The starting design is an 84-residue helical minibinder modelled against an amidohydrolase from Actinomycetota.

Target sequence: MVRGRRGWAHRPRTTSTGAHRSARIDRVTSAGAARVACVIEPPTDDADVPRYWRGLGLPGLVDVHVHFLPERVQEKVWAYFDQAPDHYGAPWPITYRGSVAERLATLQALGVRAFSTLPYPHKPGMAAWLNEWSAAFARTDPRVLPSATFFPEPEAARYVEQALHAGARVFKVHVQVGSFDPRDPLLDDVWARLEGTGTPVVIHCGSGPLAGEHTGPAPMAGLLERHPRLQLVIAHLGMPEYAAFLDLAERHERVHLDTTMLATDLAERLMPFDRALLPRLAGLRDKVLLGSDFPAIPHSYAHQLAVLHRLDLGEDWLRAVLWGNGARLFDLPGRGAGGPAVGAGGEAARRGGPPGP

Starting binder: MSPQEQYVEFITEQQIHRFQLFVAEEDKERMREALRKVARRLYKQYPNADDEQIRIRLFMYVFEVFVSYDSAGDSPLPIIEKDA

This is the structural model for those sequences.
Amino acid sequence: MVRGRRGWAHRPRTTSTGAHRSARIDRVTSAGAARVACVIEPPTDDADVPRYWRGLGLPGLVDVHVHFLPERVQEKVWAYFDQAPDHYGAPWPITYRGSVAERLATLQALGVRAFSTLPYPHKPGMAAWLNEWSAAFARTDPRVLPSATFFPEPEAARYVEQALHAGARVFKVHVQVGSFDPRDPLLDDVWARLEGTGTPVVIHCGSGPLAGEHTGPAPMAGLLERHPRLQLVIAHLGMPEYAAFLDLAERHERVHLDTTMLATDLAERLMPFDRALLPRLAGLRDKVLLGSDFPAIPHSYAHQLAVLHRLDLGEDWLRAVLWGNGARLFDLPGRGAGGPAVGAGGEAARRGGPPGP
Amino acid sequence: MSPQEQYVEFITEQQIHRFQLFVAEEDKERMREALRKVARRLYKQYPNADDEQIRIRLFMYVFEVFVSYDSAGDSPLPIIEKDA
């Protein structure tokens, strides 16, 4: 077998050019086919992203899948990338390497109005202090959705309750990295509590890049049989088991999926999305949420929006995915008249009384 | 050694170089062996992937481990050994 000695750059990726916009616009006019093509062009770079969502009539973006980490963790992540000398080949380029302040400013310039931090543990004893850090971080910027996590350990129900009382709006777990069964009995009370509050859980449960013992759709199907009203967000559309995770979202009222890495140039090379599934992705419009994996991604934020645009699922789909679904799921200010708060179980939605001076 | 095993050695050494500040010297051989095993699992999981695709998958996997990495002096070695 000849391993990849043909040169790593022998075929550049196809790049979209501005020529696409002319061909799309003049296809069909008013005769019953009016919504066949999206009128606006996809964003060309990050500076162009606000033009894009304004063109869709949106007030901004909601991104359910952003990572901010404690400083010492973040420094180790950057040091890890910095240890890749050129003689080992091109590293994964990290597009957004700035300080915390610079990354927050980048999200503001993009128009991301709400985003998560999503720490997650790999062992017992980590989750509670990650939750304390994440709550403190969320107090520094009102755009941050207070995020929390858990791990199968005896303390989990207690510290999940503490995180909820501290205002956690979203949880994250990673099945492969944590090496746990989502159905672990140590999590029974955690899942029951999160089901009862309707608090979303972003879960990396697909088998890519490396399959784990409990990754894939079967453990998740078993979890959902026991907790049928659990509000889940399947990270990466369940990459690479796309069809099976679409099945779960179709079968369970509160199961959502996020678009993190979906159809990006890198993902299409490694774990391509089957275009035969596009009608099902269209039908799941109200259950799909924008996710990015910002900041440690090998492409621009604009690239991710452009690839979603090029799926050609229409402007109503884009409006729902880029803003509407997230705004509803997290009860964001300015989401529109009359909508009740998502997850309004035991806590009454705020009904009046602005904060008084 | 086979071409695939030669490539496993190459991408493993690439990762060891990245880990040199995070893994104690006495643990480097354990880490190297764990990474070899993960790389072999990736070839098995993706039998039609080319060598560069395996290299990128190994990198993605290691990166996701780092996102969970505890700054308090934790080592990524137990995580990667568990997955090996």

The binder's first helix lies along the target's Tyr80, Gln83 and Tyr88, and its second meets the target loop carrying Pro209 and Leu210. The third runs through the middle of the interface, setting Phe59 and Phe63 against a target patch that includes Phe81 and Trp92. The fourth reaches the target's His122, Gln176 and Ser179. All structures here are computed, and every effect comes from comparing predicted interfaces, with nothing measured. Each step mutates the incumbent, the best design so far.

Step 1 is Y61F, in the third helix, where the binder's Tyr61 rests against the target's Gln176 and Leu210. The model suggests that Y61F leaves affinity about where it was. Phe61 keeps both contacts, so the ring probably does the work and the hydroxyl adds little. The starting design remains the incumbent.

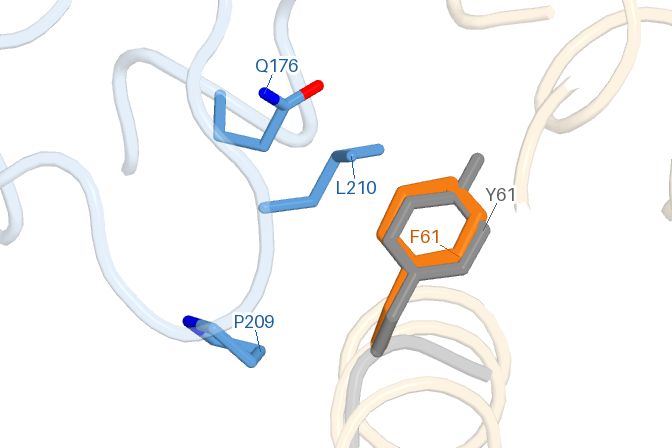
Y61F beside target Gln176, Pro209 and Leu210, with the old side chain gray, the new one orange and target residues blue. Dashes in these pictures mark polar contacts in a single prediction; the text follows the consensus of the predictions, so the two can differ.

Step 2 is R41K/D51S/F59Y. The binder's Arg41 touches target Leu210 and hydrogen-bonds to the Ala211 backbone, Asp51 has no lasting partner, and Phe59 sits among target Tyr80, Phe81 and Trp92. The predicted call is a large reduction in binding. The variant finds no dependable placement, so contacts cannot explain the loss or assign it to one mutation.

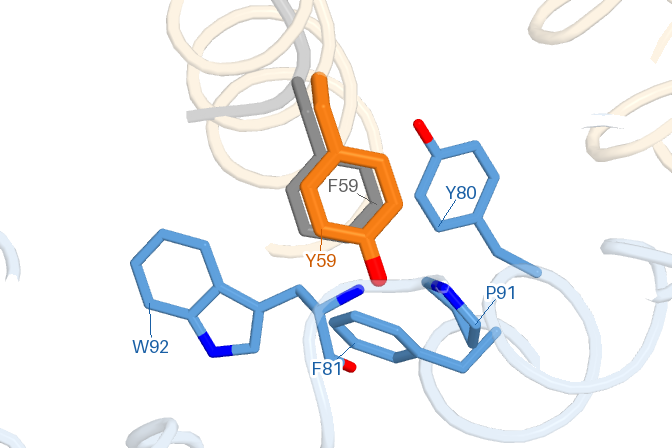
F59Y laid onto the earlier pose, near target Tyr80, Phe81, Pro91 and Trp92.

Step 3 is L42Y/Y46L/E52Q. The binder's Leu42 contacts target Leu210, Tyr46 leans on target Pro209 and hydrogen-bonds to its backbone, and Glu52 grazes target Arg269. Computed binding strength seems far lower than for the incumbent. No reliable complex emerges. Leucine cannot make tyrosine's side-chain hydrogen bond, and a ring at position 42 might crowd the target loop, but neither idea is tested alone.

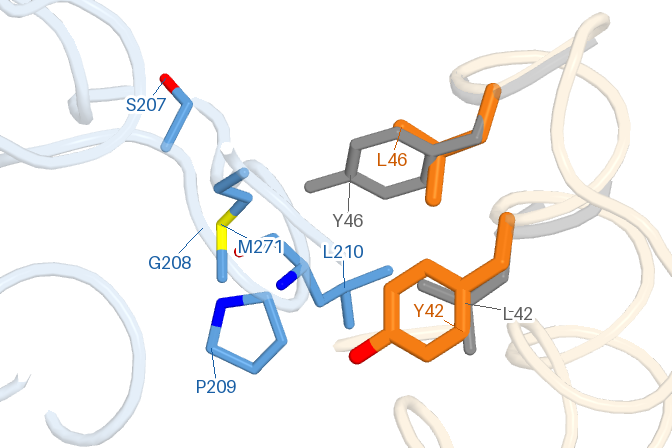
Y46L and L42Y laid onto the earlier pose, near target Ser207, Pro209 and Leu210.

Step 4 is Q45I/E64R/S71T. The binder's Gln45 hydrogen-bonds to the target backbone at Ser207 and Ala211. Glu64 bonds to target His174 and, through its own backbone, Tyr120, while the Ser71 backbone bonds to target Arg72 and Lys76. The predicted effect on binding, judged against the incumbent, is a reduction. Arg64 forms a salt bridge with target Asp293, but Ile45 only brushes target Leu210, and Thr71 touches its partners without bonding. The new ion pair apparently fails to repay the lost hydrogen bonds.

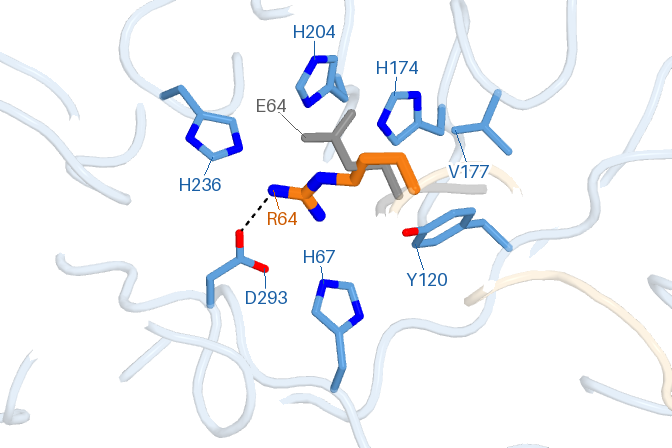
E64R among target Tyr120, His174, His204 and Asp293.

Step 5 is V62F, at a third-helix valine touching the target's Tyr80. Against the incumbent, V62F likely ties on modelled binding. Phe62 meets the same tyrosine and nothing else, which may be why the extra bulk earns nothing. The starting design still stands.

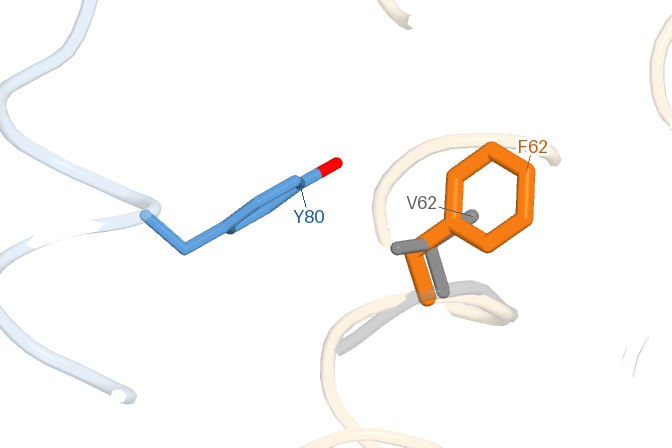
V62F next to target Tyr80.

Step 6 is Q14E, in the first helix, where the binder's Gln14 lies against target Tyr88 and hydrogen-bonds to its backbone. The model suggests that Q14E leaves affinity higher than before, and the variant becomes the incumbent. Glu14 stays against Tyr88, now bonding through its own backbone. The binder's Arg55 gains contact with target Pro91, while some contacts with target Gln83 lapse. No salt bridge to the target appears, so the benefit may come from a small resettling of the helices.

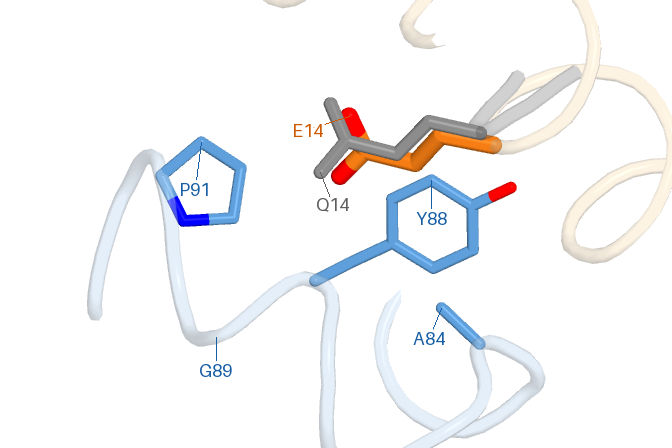
Q14E with target Ala84, Tyr88, Gly89 and Pro91.

Step 7 is Y69A, late in the third helix, where the binder's Tyr69 contacts target Lys76. The prediction is enhanced binding, and Y69A joins Q14E in the incumbent. Ala69 only skims target His122, but the binder's Asp70 now forms a salt bridge with Lys76, and its Val67 and Ser68 change contacts. Removing the ring plausibly lets this end of the helix seat differently.

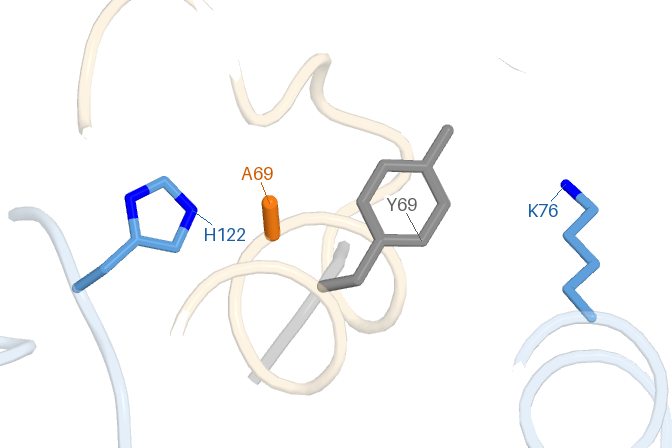
Y69A with target Lys76 and His122.

Step 8 is L42I/F59V/D74Y. The binder's Leu42 touches target Leu210, and Phe59 meets target Tyr80, Phe81, Pro91 and Trp92. Asp74, in a binder loop, hydrogen-bonds to target His122 and pairs with the charge of Lys123. Predicted binding seems much weaker than for the incumbent. There is no trustworthy structure to inspect. Losing the salt bridge could matter, as could putting β-branched residues into helices, but the causes cannot be separated.

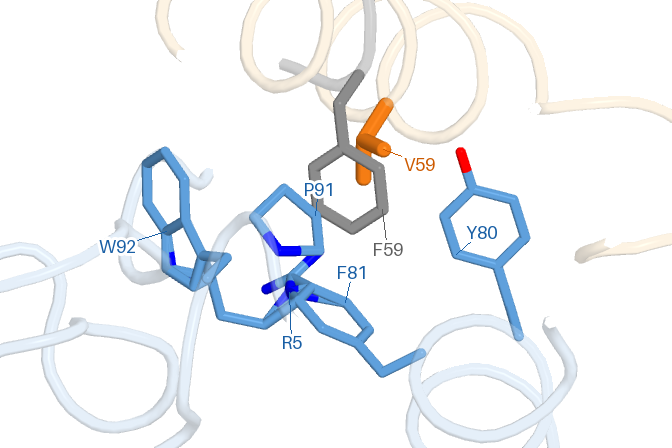
F59V laid onto the earlier pose, near target Tyr80, Phe81, Pro91 and Trp92.

Step 9 is S71Q, at the end of the third helix. In the incumbent, Ser71 makes only glancing contact with target Val73, Met126, Trp129 and Leu130. The computed effect on binding is a large reduction. The binder adopts a different pose, with Gln71 just reaching Trp129. A longer side chain may not fit the original arrangement, so light contact need not mean spare room.

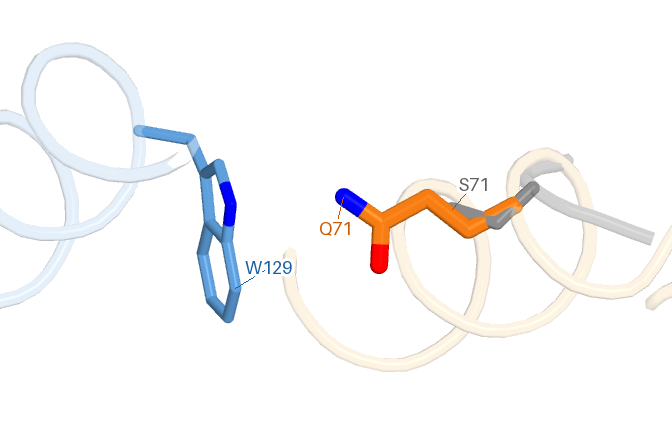
S71Q near target Trp129, with the old binder laid onto the new pose.

Step 10 is F63I, in the third helix, where Phe63 nestles against target Val77, Phe81 and Ala296. Against the incumbent, F63I likely loses on predicted binding, and by a wide margin. The model cannot place the variant with any certainty. This mutation stands alone, so the loss is its own: presumably the shorter, branched isoleucine cannot fill the hydrophobic space that the ring occupies.

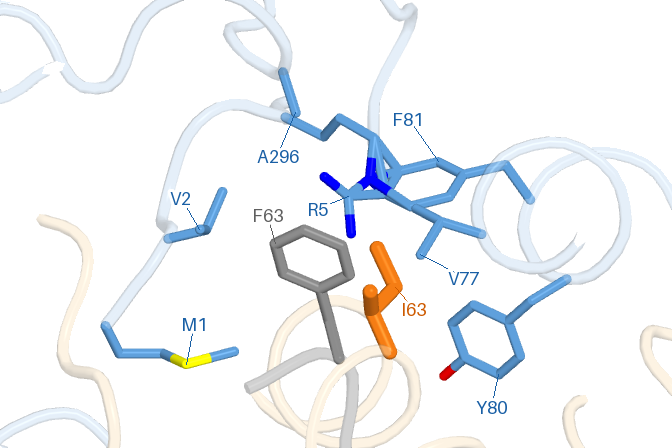
F63I laid onto the earlier pose, near target Val77, Tyr80, Phe81 and Ala296.

Step 11 is F59Y by itself, at the binder ring that contacts target Tyr80, Phe81, Pro91 and Trp92. The model suggests that affinity stays roughly where it was, and the incumbent is unchanged. Tyr59 gives up Tyr80 but keeps the other partners. The hydroxyl seems tolerated, which points to the other mutations or their combination in step 2, although the background has since changed.

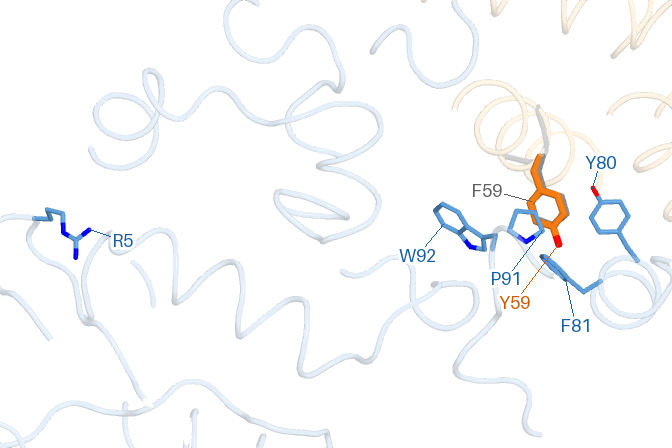
F59Y among target Tyr80, Phe81, Pro91 and Trp92.

Step 12 is E64D/V67L/A69Y, all in the third helix. Glu64 bonds to target His174 and Tyr120, Val67 touches target Leu69, and Ala69 lies at the edge of target His122. The predicted call is sharply reduced binding. No settled pose is available to explain it. A69Y undoes the favorable mutation of step 7, and aspartate may be too short to reach His174, but their shares are unknown.

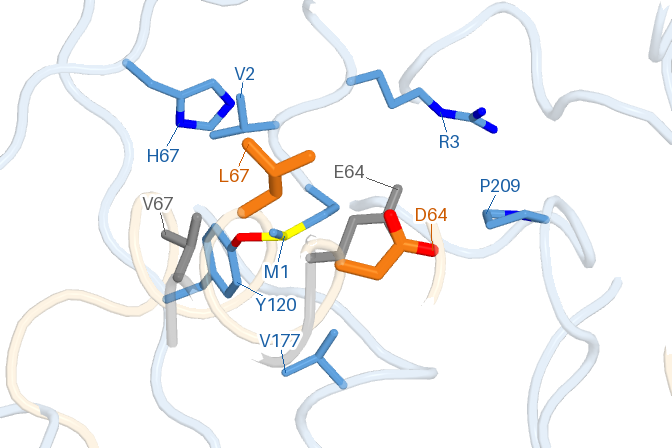
E64D and V67L laid onto the earlier pose, near target His67, Tyr120, Val177 and Pro209.

Step 13 is F19L/D70V/D83H. The binder's Phe19 contacts target Tyr80, Asp70 makes the salt bridge with target Lys76, and Asp83, in the fourth helix, hydrogen-bonds to target Gln176. Modelled binding strength seems higher than for the incumbent, and all three mutations are carried forward. Leu19 and Val70 keep their partners, though the salt bridge is gone. His83 lies against Gln176, bonds to its backbone and adds a hydrogen bond to target Ser179. That fuller engagement is a plausible source of the gain, but no variant isolates it.

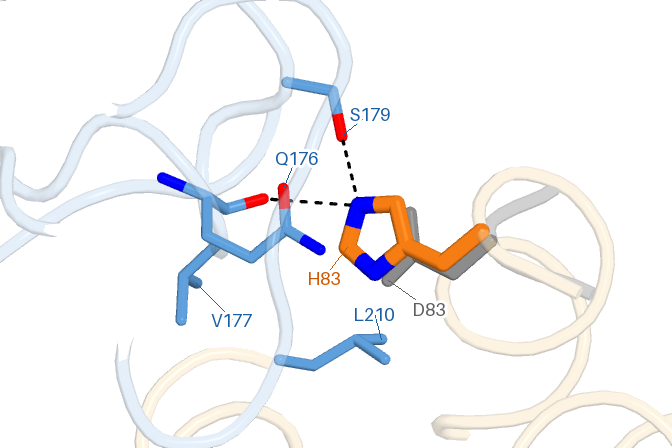
D83H with target Gln176, Val177, Ser179 and Leu210.

Step 14 is L42F/S68W/I79R. The binder's Leu42 rests on target Leu210, Ser68 hydrogen-bonds to the target backbone at Tyr120 and His122, and Ile79 touches that same histidine. The expected effect on binding, judged against the incumbent, is a reduction. Each new side chain reaches further across the target: Phe42 to Pro209, Trp68 to Leu69, Pro119 and Leu130, and Arg79 to Val177 and Ser179. Yet the binder's Glu64 loses its bonds to target Tyr120 and His174. The added bulk may displace polar contacts worth more than those it brings.

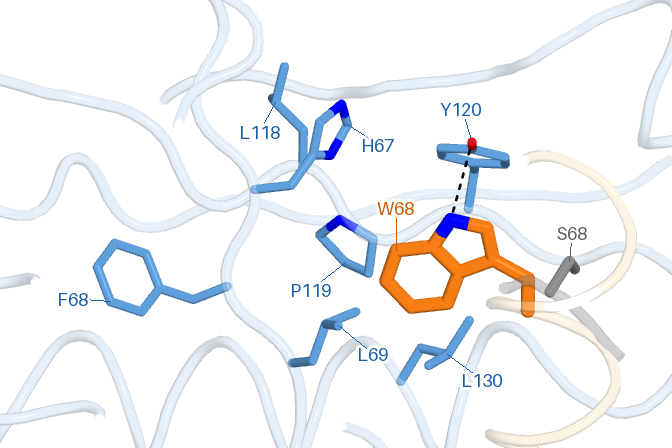
S68W among target Leu69, Pro119, Tyr120 and Leu130.

Step 15 is R18M/R57F/F59A. The binder's Arg18 hydrogen-bonds to the target backbone at Tyr80, Phe81 and Gln83, Arg57 does so at Leu270, and Phe59 occupies the aromatic patch. Against the incumbent, the variant likely ties on predicted binding, and it is not adopted. Met18 lies against target Tyr80, Phe81 and Ala84, Phe57 adds target Met271, and Ala59 retains only target Pro91. New hydrophobic contacts may offset the missing ring, or that ring may matter less than its position suggests.

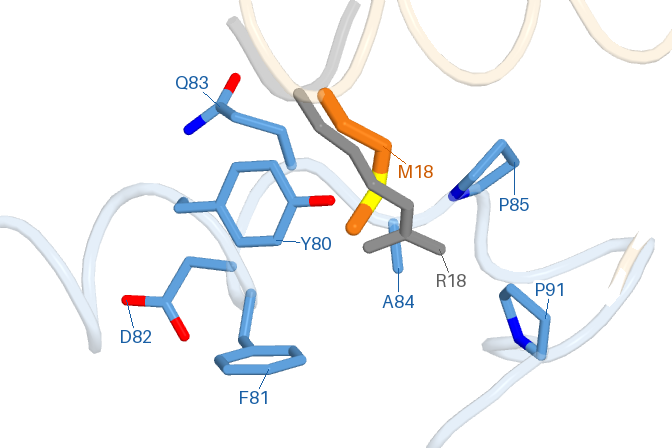
R18M beside target Tyr80, Phe81, Gln83 and Ala84.

The best design overall comes from step 13 and carries Q14E/F19L/Y69A/D70V/D83H. It is predicted to bind far better than the start, with a well-defined modelled interface.

Final binder: MSPQEQYVEFITEEQIHRLQLFVAEEDKERMREALRKVARRLYKQYPNADDEQIRIRLFMYVFEVFVSAVSAGDSPLPIIEKHA

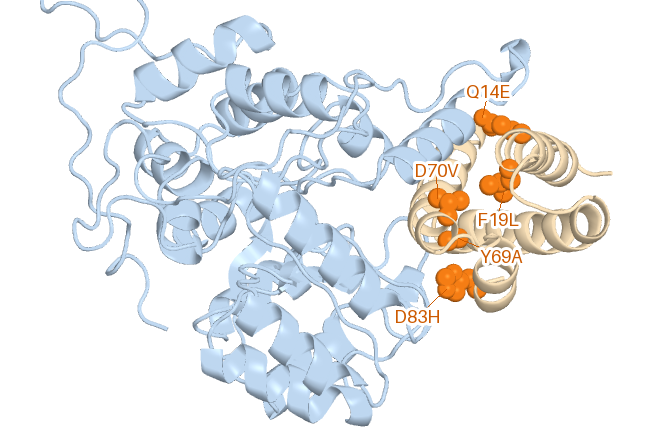
The final complex, with the target pale blue, the binder pale orange and side chains that differ from the start as orange spheres.

The predictions favor a binder whose third helix presents an aromatic ring, Phe63, to the target's Val77, Tyr80, Phe81 and Ala296. They also favor small residues at binder positions 69 and 71, and glutamate over glutamine at 14, beside target Tyr88. Single mutations support each of these preferences.

Combined mutations give more tentative support to the surrounding contacts: Glu64 bonding to target His174, Ser68 and Asp74 facing the target loop from Tyr120 to Lys123, His83 reaching target Gln176 and Ser179, and Leu42, Gln45 and Tyr46 holding the target loop around Leu210. Binder positions 59 and 61 accept either phenylalanine or tyrosine, and 62 accepts valine or phenylalanine. The predictions disfavor isoleucine at 63, longer side chains at 69 or 71, and combinations that sacrifice the hydrogen bonds of Glu64, even when they add contacts elsewhere.